# Mutations in a minibinder against a Nocardiopsis UspA family protein

The target was a nucleotide-binding universal stress protein of the UspA family from Nocardiopsis, or possibly one domain of it.

Target sequence: MSGPRPDPDRGGPVPVPRPPDAPLTPRAAKVLHEAARLAGLHGIPERDGRPVVGVEHLFLAILAEEDGVPVQVLRDEIDLHRAIDLVLQAMTSEQYLRAPRSQPGADRPAPGS

Starting binder sequence: SAYLEARAQVMTLINRQMIAQGFSPEERRRYRRDEREVLEELRRRSPSPLDALTAAVDRLAELYPDINPAAFEEARRIIAEVAARN

This is the structural model for those sequences.
Amino acid sequence: MSGPRPDPDRGGPVPVPRPPDAPLTPRAAKVLHEAARLAGLHGIPERDGRPVVGVEHLFLAILAEEDGVPVQVLRDEIDLHRAIDLVLQAMTSEQYLRAPRSQPGADRPAPGS
Amino acid sequence: SAYLEARAQVMTLINRQMIAQGFSPEERRRYRRDEREVLEELRRRSPSPLDALTAAVDRLAELYPDINPAAFEEARRIIAEVAARN
Repeated sequence: MSGPRPDPDRGGPVPVPRPPDAPLTPRAAKVLHEAARLAGLHGIPERDGRPVVGVEHLFLAILAEEDGVPVQVLRDEIDLHRAIDLVLQAMTSEQYLRAPRSQPGADRPAPGS
Repeated sequence: SAYLEARAQVMTLINRQMIAQGFSPEERRRYRRDEREVLEELRRRSPSPLDALTAAVDRLAELYPDINPAAFEEARRIIAEVAARN
């Protein structure tokens, strides 16, 4: 009996979309774990003092997984270290550091600027 | 990956240091461009990405004497710590 529960998610305080039952491979689980670790390490996109995992962290974690299909296909087509560097550079830019994606409303004038 | 971890921490450290010292956004963009170019060149010469990153830190410290050298020393410690863990 997969995916959607007939009973609304009463086990949690917040309605969370439930994905279909699609188990993760060990490599996919590792990528998700690494993305969370990168978010904690980087520390800049935060919510309530906790780092928030964004697409950039997922992408970097995928590129760091050398045995994964994406890296195996792309290593001979693009400079992977350059791709990592470009994404990291964007994550240190002023636009990224001040974006509301991780901590809306803290001393940010974005909605009223 | 050890490279990603070290690179992310070093880049963030230097960027924050440059902001604290009052470098303009344009000056910080130039630093990041120079860093990438130096590192790409050093990676071509070295099979070890972490060794290339250490050498890049040394080269950038020379190219940017106005950035507090303590930041580059901390960058070296970060790289060494990451290498020891991996």

All structures and changes in binding described here were predicted by computation rather than measured.

## Design 1: Y3K, R28L and R36F

The combination of Y3K, R28L and R36F was predicted to destabilize binding relative to the starting design. In the starting binder, Tyr3 of helix 1 lay against the target's His81 and hydrogen-bonded to Asp85. On helix 2, Arg28 formed a salt bridge with the target's Glu94, while Arg36 touched Asp85 and hydrogen-bonded to Gln89. The mutant could not be placed reliably on the target, so the loss could not be traced to any one mutation. The starting design remained the current lead.

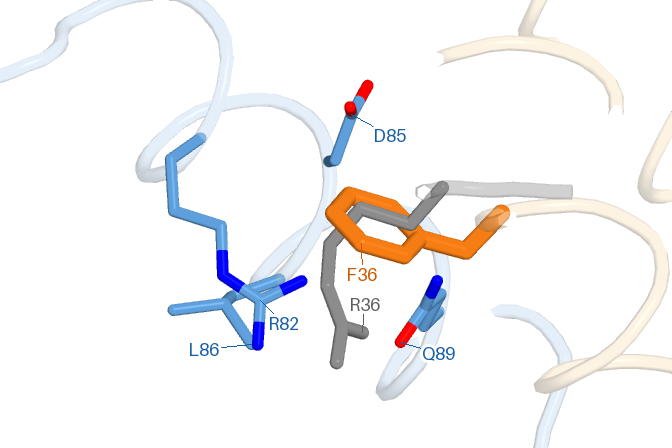
R36F is shown near Arg82, Asp85, Leu86 and Gln89, with the old side chain in gray, the new one in orange and the target's residues in blue. These views use one predicted model apiece and draw its polar contacts as dashes; the text goes by what most predictions agree on, which may be fewer bonds.

## Design 2: R36Q

R36Q behaved in the model as a greatly improved binder. The binder's Arg36 had held its positive charge close to the target's Arg82. Glutamine kept the hydrogen bond to Gln89 and the contact with Asp85, and added a hydrogen bond to Asp85. A neutral amide can donate hydrogen bonds without repelling a nearby arginine, which probably explained the gain. Elsewhere, the binder's Pro49 reached His81 and its Gln9 left Leu41. This design became the current lead.

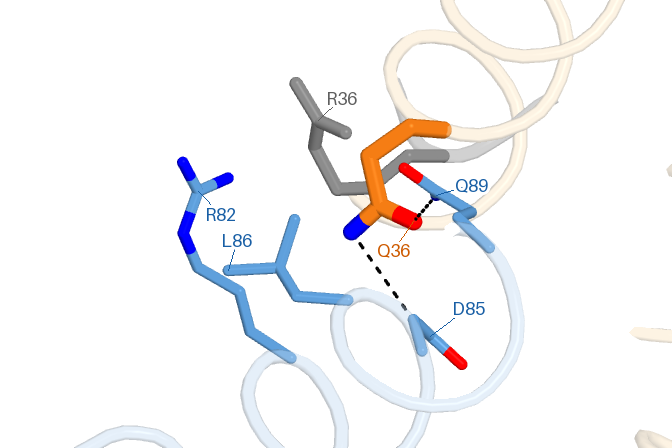
R36Q is shown with the target's Arg82, Asp85, Leu86 and Gln89.

## Design 3: N15H

N15H was evaluated for its effect on binding, and the prediction was neutral. Asn15, on the binder's helix 1, rested against the target's Thr92, and histidine did likewise. The binder's Arg16 gained a hydrogen bond to the backbone of His42, and its Gln36 settled against Gln89, without evident benefit. Either polar side chain apparently served beside Thr92. The mutation was not kept.

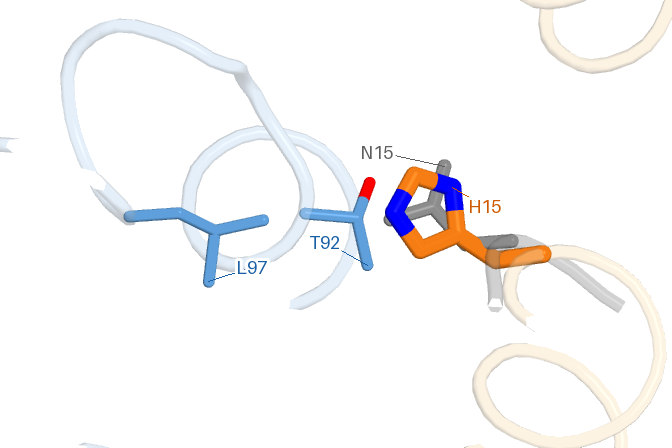
N15H is shown with the target's Thr92 and Leu97.

## Design 4: Y3R and R43N

Relative to the current lead, the design with Y3R and R43N was expected to bind far worse. The binder's Tyr3 had lain against His81 and Ile84 while hydrogen-bonding to Asp85. Its Arg43, on helix 2, had also touched His81 and formed a salt bridge with Asp85. No dependable model of the new complex emerged. Both mutations disturbed the same patch of target helix, one removing an aromatic ring and the other a long cation, and either could have been responsible. Neither was retained.

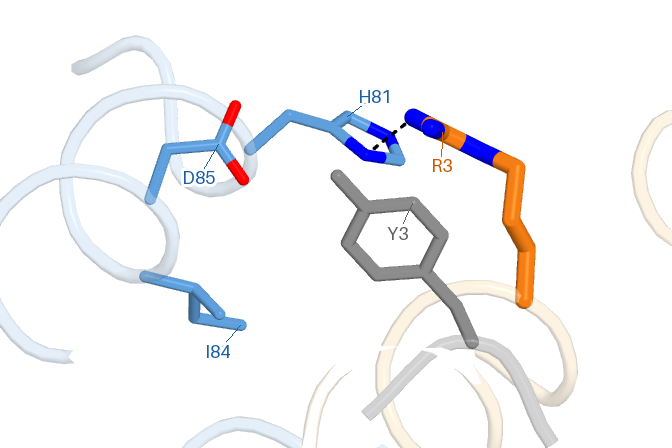
Y3R is shown with the target's His81, Ile84 and Asp85.

## Design 5: M11V

With M11V, the complex was predicted to form about as readily as before. Met11, on the binder's helix 1, spanned the target's Leu88, Gln89 and Thr92, whereas the shorter valine reached only Thr92. The longer reach of methionine therefore seemed dispensable in this setting. The current lead kept Met11.

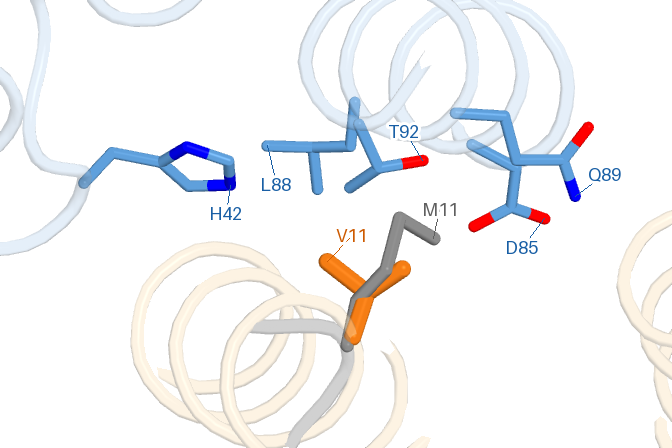
M11V is shown with the target's His42, Asp85, Leu88, Gln89 and Thr92.

## Design 6: Q9R and E35M

The computed verdict on Q9R with E35M was that the pair stabilized binding. Position 9 of the binder's helix 1 only grazed the target's His42, whether as glutamine or arginine. Position 35, on helix 2, made no lasting contact as either glutamate or methionine. The contacts did not explain the improvement, and neither mutation was tested alone. Both passed into the current lead.

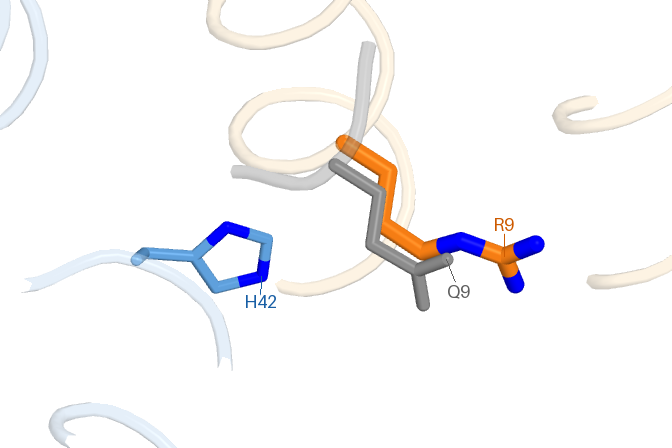
Q9R is shown with the target's His42.

## Design 7: L4F and E40D

The design carrying L4F and E40D behaved as a severely compromised binder in the prediction. Leu4, on the binder's helix 1, had nestled among the target's Leu38, Leu60 and Leu88. Glu40, on helix 2, had formed a salt bridge with Arg82, although it also lay near the like-charged Asp85. The mutant's position on the target was uncertain. A rigid phenyl ring may have fitted the leucine cluster poorly, or the shorter aspartate may have fallen short of Arg82. Both mutations were discarded.

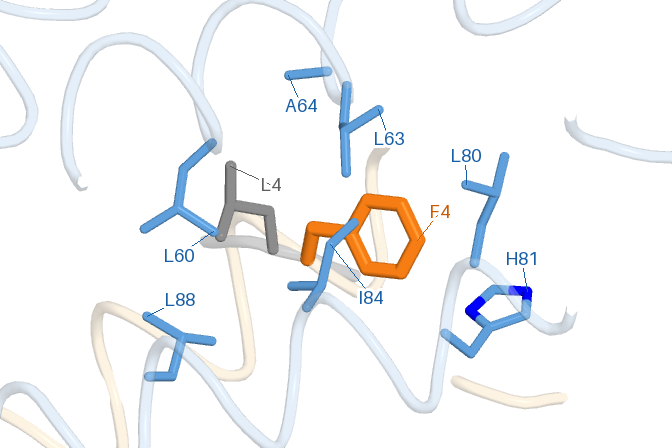
L4F is shown amid the target's Leu60, Leu63, Ala64, Leu80, His81, Ile84 and Leu88.

## Design 8: R7N and Q36K

When R7N and Q36K were evaluated together, the predicted effect was strongly unfavorable. On the binder's helix 1, Asn7 replaced the salt bridge between Arg7 and the target's Asp85 with a hydrogen bond, and still touched Leu88. Lys36 gave up the glutamine's hydrogen bonds to Asp85 and Gln89, lying instead against Leu86 and Gln89 with its charge near Arg82. The binder's Met11 also lost Thr92, while its Arg32 gained a backbone hydrogen bond to Gln89.

The return of a cation beside Arg82 was a plausible cause, consistent with design 2, but a contribution from R7N could not be excluded. The current lead was unchanged.

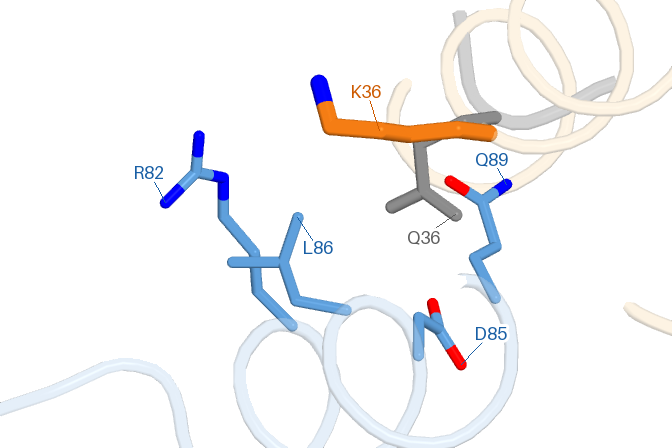
Q36K is shown with the target's Arg82, Asp85, Leu86 and Gln89.

## Design 9: A8V and R43K

Compared with the current lead, A8V with R43K was predicted to bind much more weakly. The binder's Ala8, on helix 1, had sat against the target's His42 and Leu88, where a branched valine might have been crowded. Lysine preserved the charge of Arg43 but lacked the flat guanidinium group that may have suited His81 and Asp85. With no trustworthy structure of the mutant complex, both explanations remained conjectures. Neither mutation was carried forward.

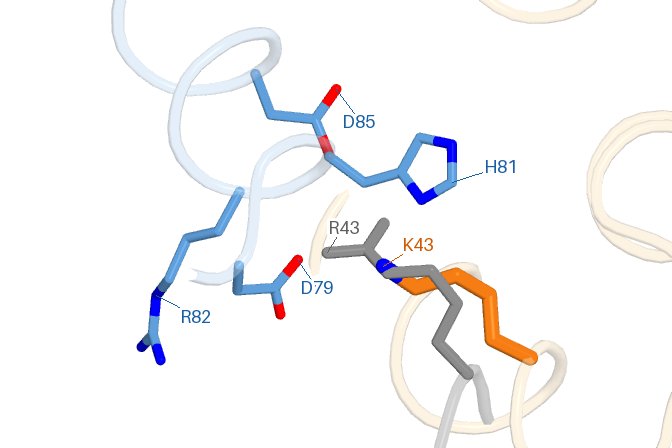
R43K is shown with the target's Asp79, His81, Arg82 and Asp85.

## Design 10: T12H and P49F

Once the binder carried T12H and P49F, its complex was expected to form less readily. Thr12, on helix 1, had hydrogen-bonded to His42 in a target loop, whereas histidine merely leaned against it. On helix 3, Phe49 touched His81 as proline had. The binder's Arg9 gained contact with Leu41, but its Tyr3 lost Ile84 and its Pro25 lost Glu94. The larger rings may have unsettled the surrounding fit, though their effects could not be separated. The pair was rejected.

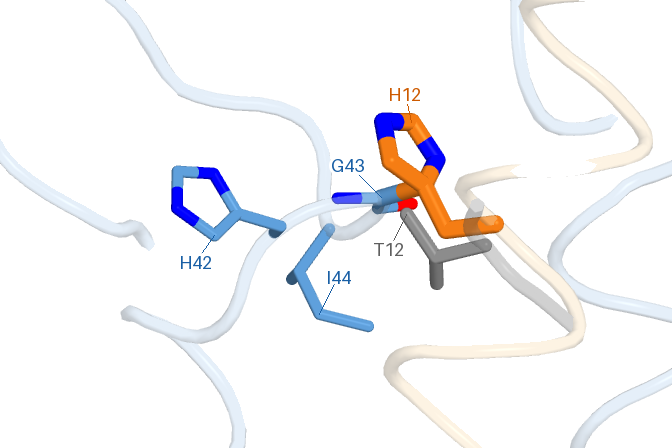
T12H is shown with the target's His42, Gly43 and Ile44.

## Design 11: M11V, Q17E and Q36R

M11V, Q17E and Q36R together were judged by the model to be strongly destabilizing, and no reliable binding arrangement was found. M11V alone had been neutral, and Gln17, on the binder's helix 1, had no persistent contact with the target. Q36R reversed the mutation of design 2, presumably restoring the repulsion with the target's Arg82. It was thus the likeliest cause, although this design did not isolate it. The current lead stood.

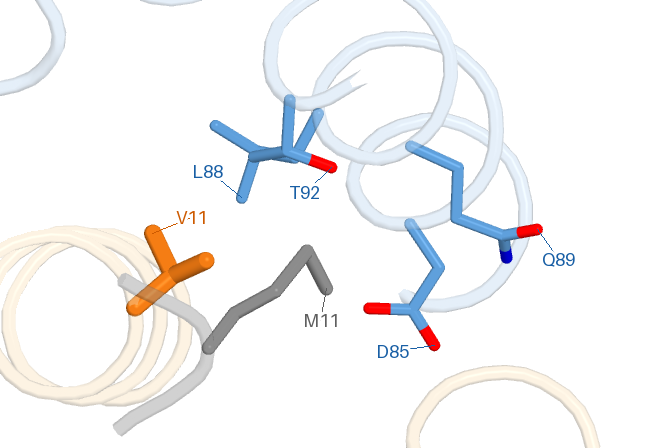
M11V is shown with the target's Asp85, Leu88, Gln89 and Thr92.

## Design 12: T12N, R28N and R32L

The design with T12N, R28N and R32L behaved as an improved binder in the computation. The binder shifted on the target. Asn12 gave up the threonine's hydrogen bond to His42 and only brushed Leu41. On helix 2, Asn28 lay against the target's Tyr96 in place of the old salt bridge to Glu94. Leu32 settled onto Thr92 and Ser93, which Arg32 had only skimmed.

The binder's Asn15 also met Tyr96, and its Met18 formed a backbone hydrogen bond with that residue. Its Arg9 reached Leu41, while its Pro25 left Glu94. Replacing the long, charged arginines may have let the helices close around the tyrosine, but the credit belonged to the mutations as a set. All three entered the current lead.

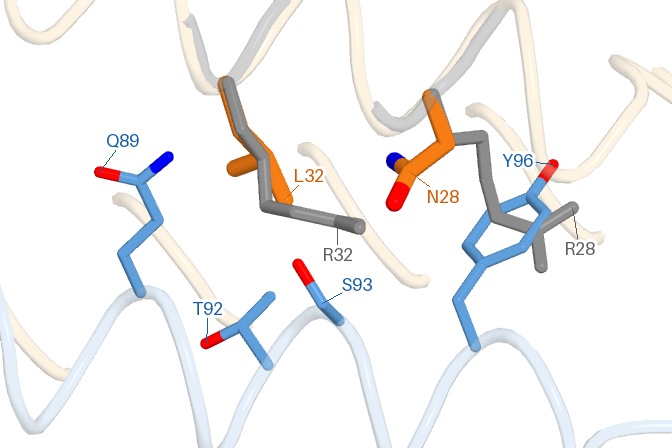
R32L and R28N are shown with the target's Gln89, Thr92, Ser93 and Tyr96, with the old binder laid onto the new pose.

## Design 13: L4Y

Assessment of L4Y gave a strongly unfavorable prediction. The binder's Leu4 had been lodged against the target's Leu38 and Leu60, and the tyrosine mutant could not be positioned with confidence. A bulky ring with a polar hydroxyl probably suited this aliphatic site poorly. The result also suggested that L4F could have contributed to the loss in design 7. Leu4 was retained.

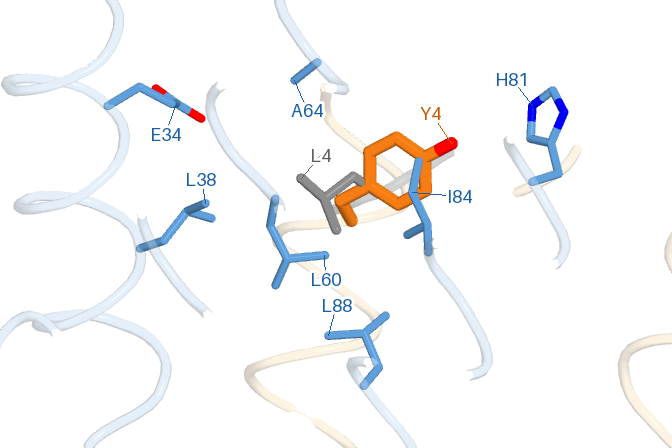
L4Y is shown amid the target's Glu34, Leu38, Leu60, Ala64, His81, Ile84 and Leu88.

## Design 14: R7M

Relative to the current lead, R7M was predicted to bind better. Methionine surrendered the salt bridge from the binder's Arg7 to the target's Asp85, yet lay against both Asp85 and Leu88. The binder's Glu5 gained a salt bridge with Arg37, and its Asn12 a hydrogen bond to the backbone of Leu41. Its Ala8 lost Leu88, and its Gln36 withdrew from Asp85.

A flexible, nonpolar side chain probably suited Leu88 better, while the binder's Tyr3 and Arg43 still supplied polar partners for Asp85. Charge at position 7 was evidently unnecessary in this setting. The design became the current lead.

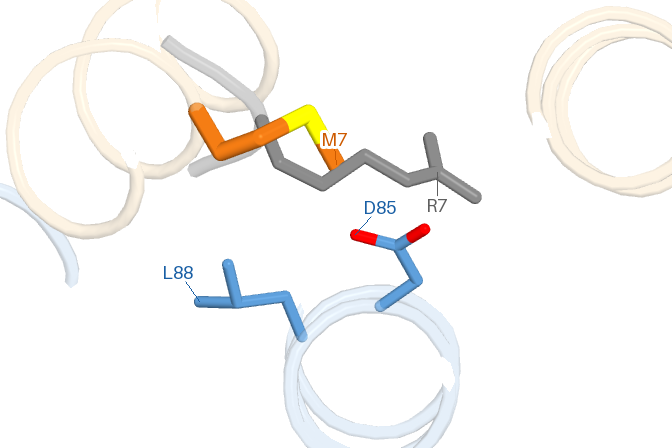
R7M is shown with the target's Asp85 and Leu88.

## Design 15: M18R

With M18R, the modelled complex formed far less readily. Met18, on the binder's helix 1, had rested against the target's Tyr96 and shared a backbone hydrogen bond with it. Arginine found no stable contact, and the binder shifted. Its Asn15 lost Tyr96 and its Ile19 lost both Tyr96 and Ala99, although its Met35 reached Gln89. A charged group that favors water apparently disrupted the whole cluster around the tyrosine. Met18 was kept.

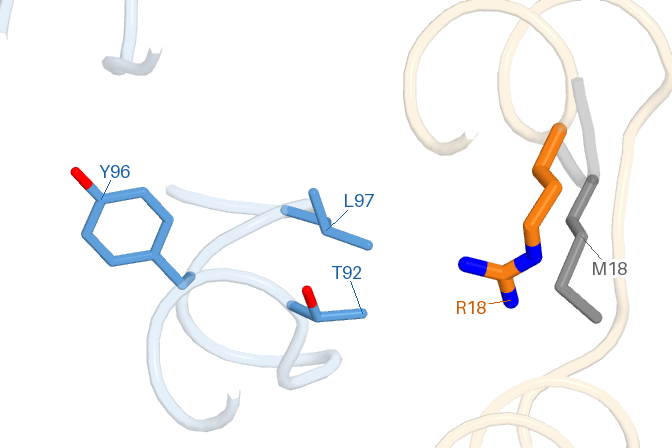
M18R is shown with the target's Thr92, Tyr96 and Leu97.

## Design 16: Y3R

The predicted verdict on Y3R alone was a severe destabilization of binding. The binder's Tyr3 had covered His81, Ile84 and Asp85 and hydrogen-bonded to Asp85. Arginine could in principle have paired with that aspartate, but no credible complex was obtained. Together with the losses in designs 1 and 4, this suggested that a cation could not replace the tyrosine's ring and hydroxyl. The current lead kept Tyr3.

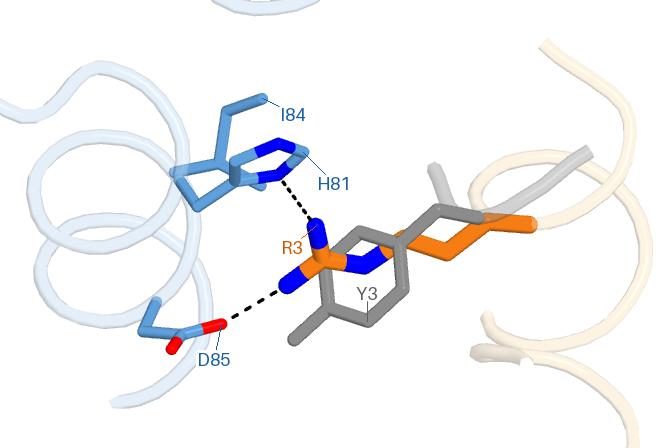
Y3R is shown with the target's His81, Ile84 and Asp85.

## Design 17: L4A, F23E and S24M

The design with L4A, F23E and S24M was modelled as a badly compromised binder, with no well-defined placement on the target. Alanine was probably too small to fill the space Leu4 had occupied against the target's Leu38 and Leu60. In the loop after the binder's helix 1, Phe23 had formed a backbone hydrogen bond with Tyr96, and Ser24 had only grazed it. Changes there might have reshaped the loop, so L4A could not be blamed alone. None of these mutations was kept.

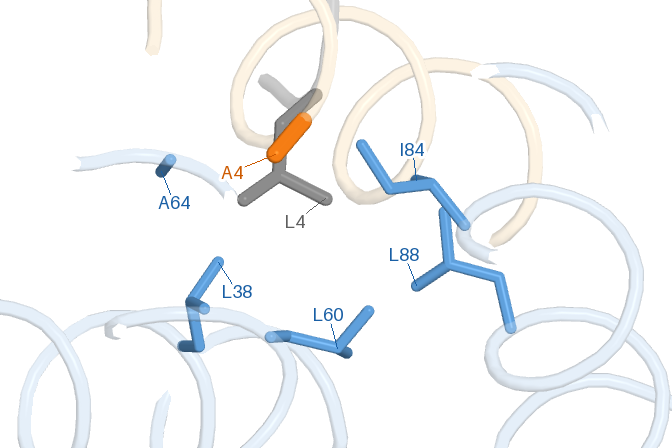
L4A is shown with the target's Leu38, Leu60, Ala64, Ile84 and Leu88.

## The resulting binder

Design 14 was the best overall, carrying R7M, Q9R, T12N, R28N, R32L, E35M and R36Q. It was predicted to bind far better than the starting design, and its interface was modelled with confidence.

Final binder sequence: SAYLEAMARVMNLINRQMIAQGFSPEENRRYLRDMQEVLEELRRRSPSPLDALTAAVDRLAELYPDINPAAFEEARRIIAEVAARN

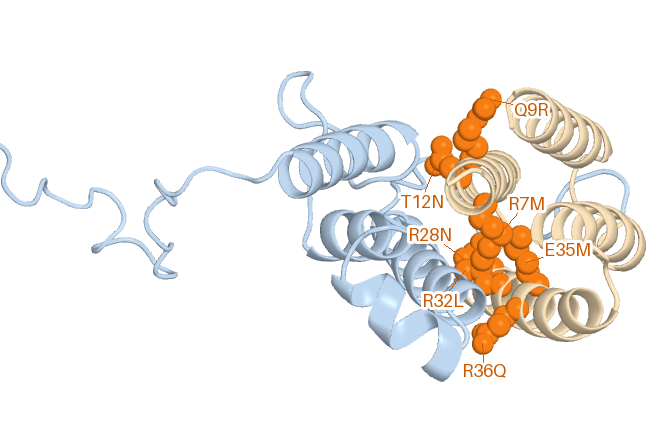
The whole final complex is shown with the target in pale blue, the binder in pale orange and the side chains that differ from the start as orange spheres.

## What the target wanted from a binder

The predictions favored tyrosine at binder position 3, covering the target's His81 and Ile84 and hydrogen-bonding to Asp85, and leucine at position 4, against Leu38 and Leu60. Every design with a cation at position 3, or an aromatic residue or alanine at position 4, fared worse. Beside the target's Leu88, methionine was preferred to arginine at position 7, while position 11 tolerated valine as well as methionine.

Near the target's Arg82, the predictions favored neutral glutamine at binder position 36 and argued against a positive charge there. The binder's Glu40 and Arg43 supplied salt bridges to Arg82 and Asp85. Both appeared worth preserving, as did the small Ala8, although each was changed only alongside another mutation.

Around the target's Tyr96, the favored arrangement gathered the binder's Asn15, Met18, Ile19, Pro25 and Asn28, with Leu32 against Thr92 and Ser93. Arginine at position 18 was a change to avoid. Overall, the predictions favored closely fitting, uncharged side chains around Tyr96 and the target's leucines, with charges placed where they met an opposite charge and no like charge was introduced beside Arg82.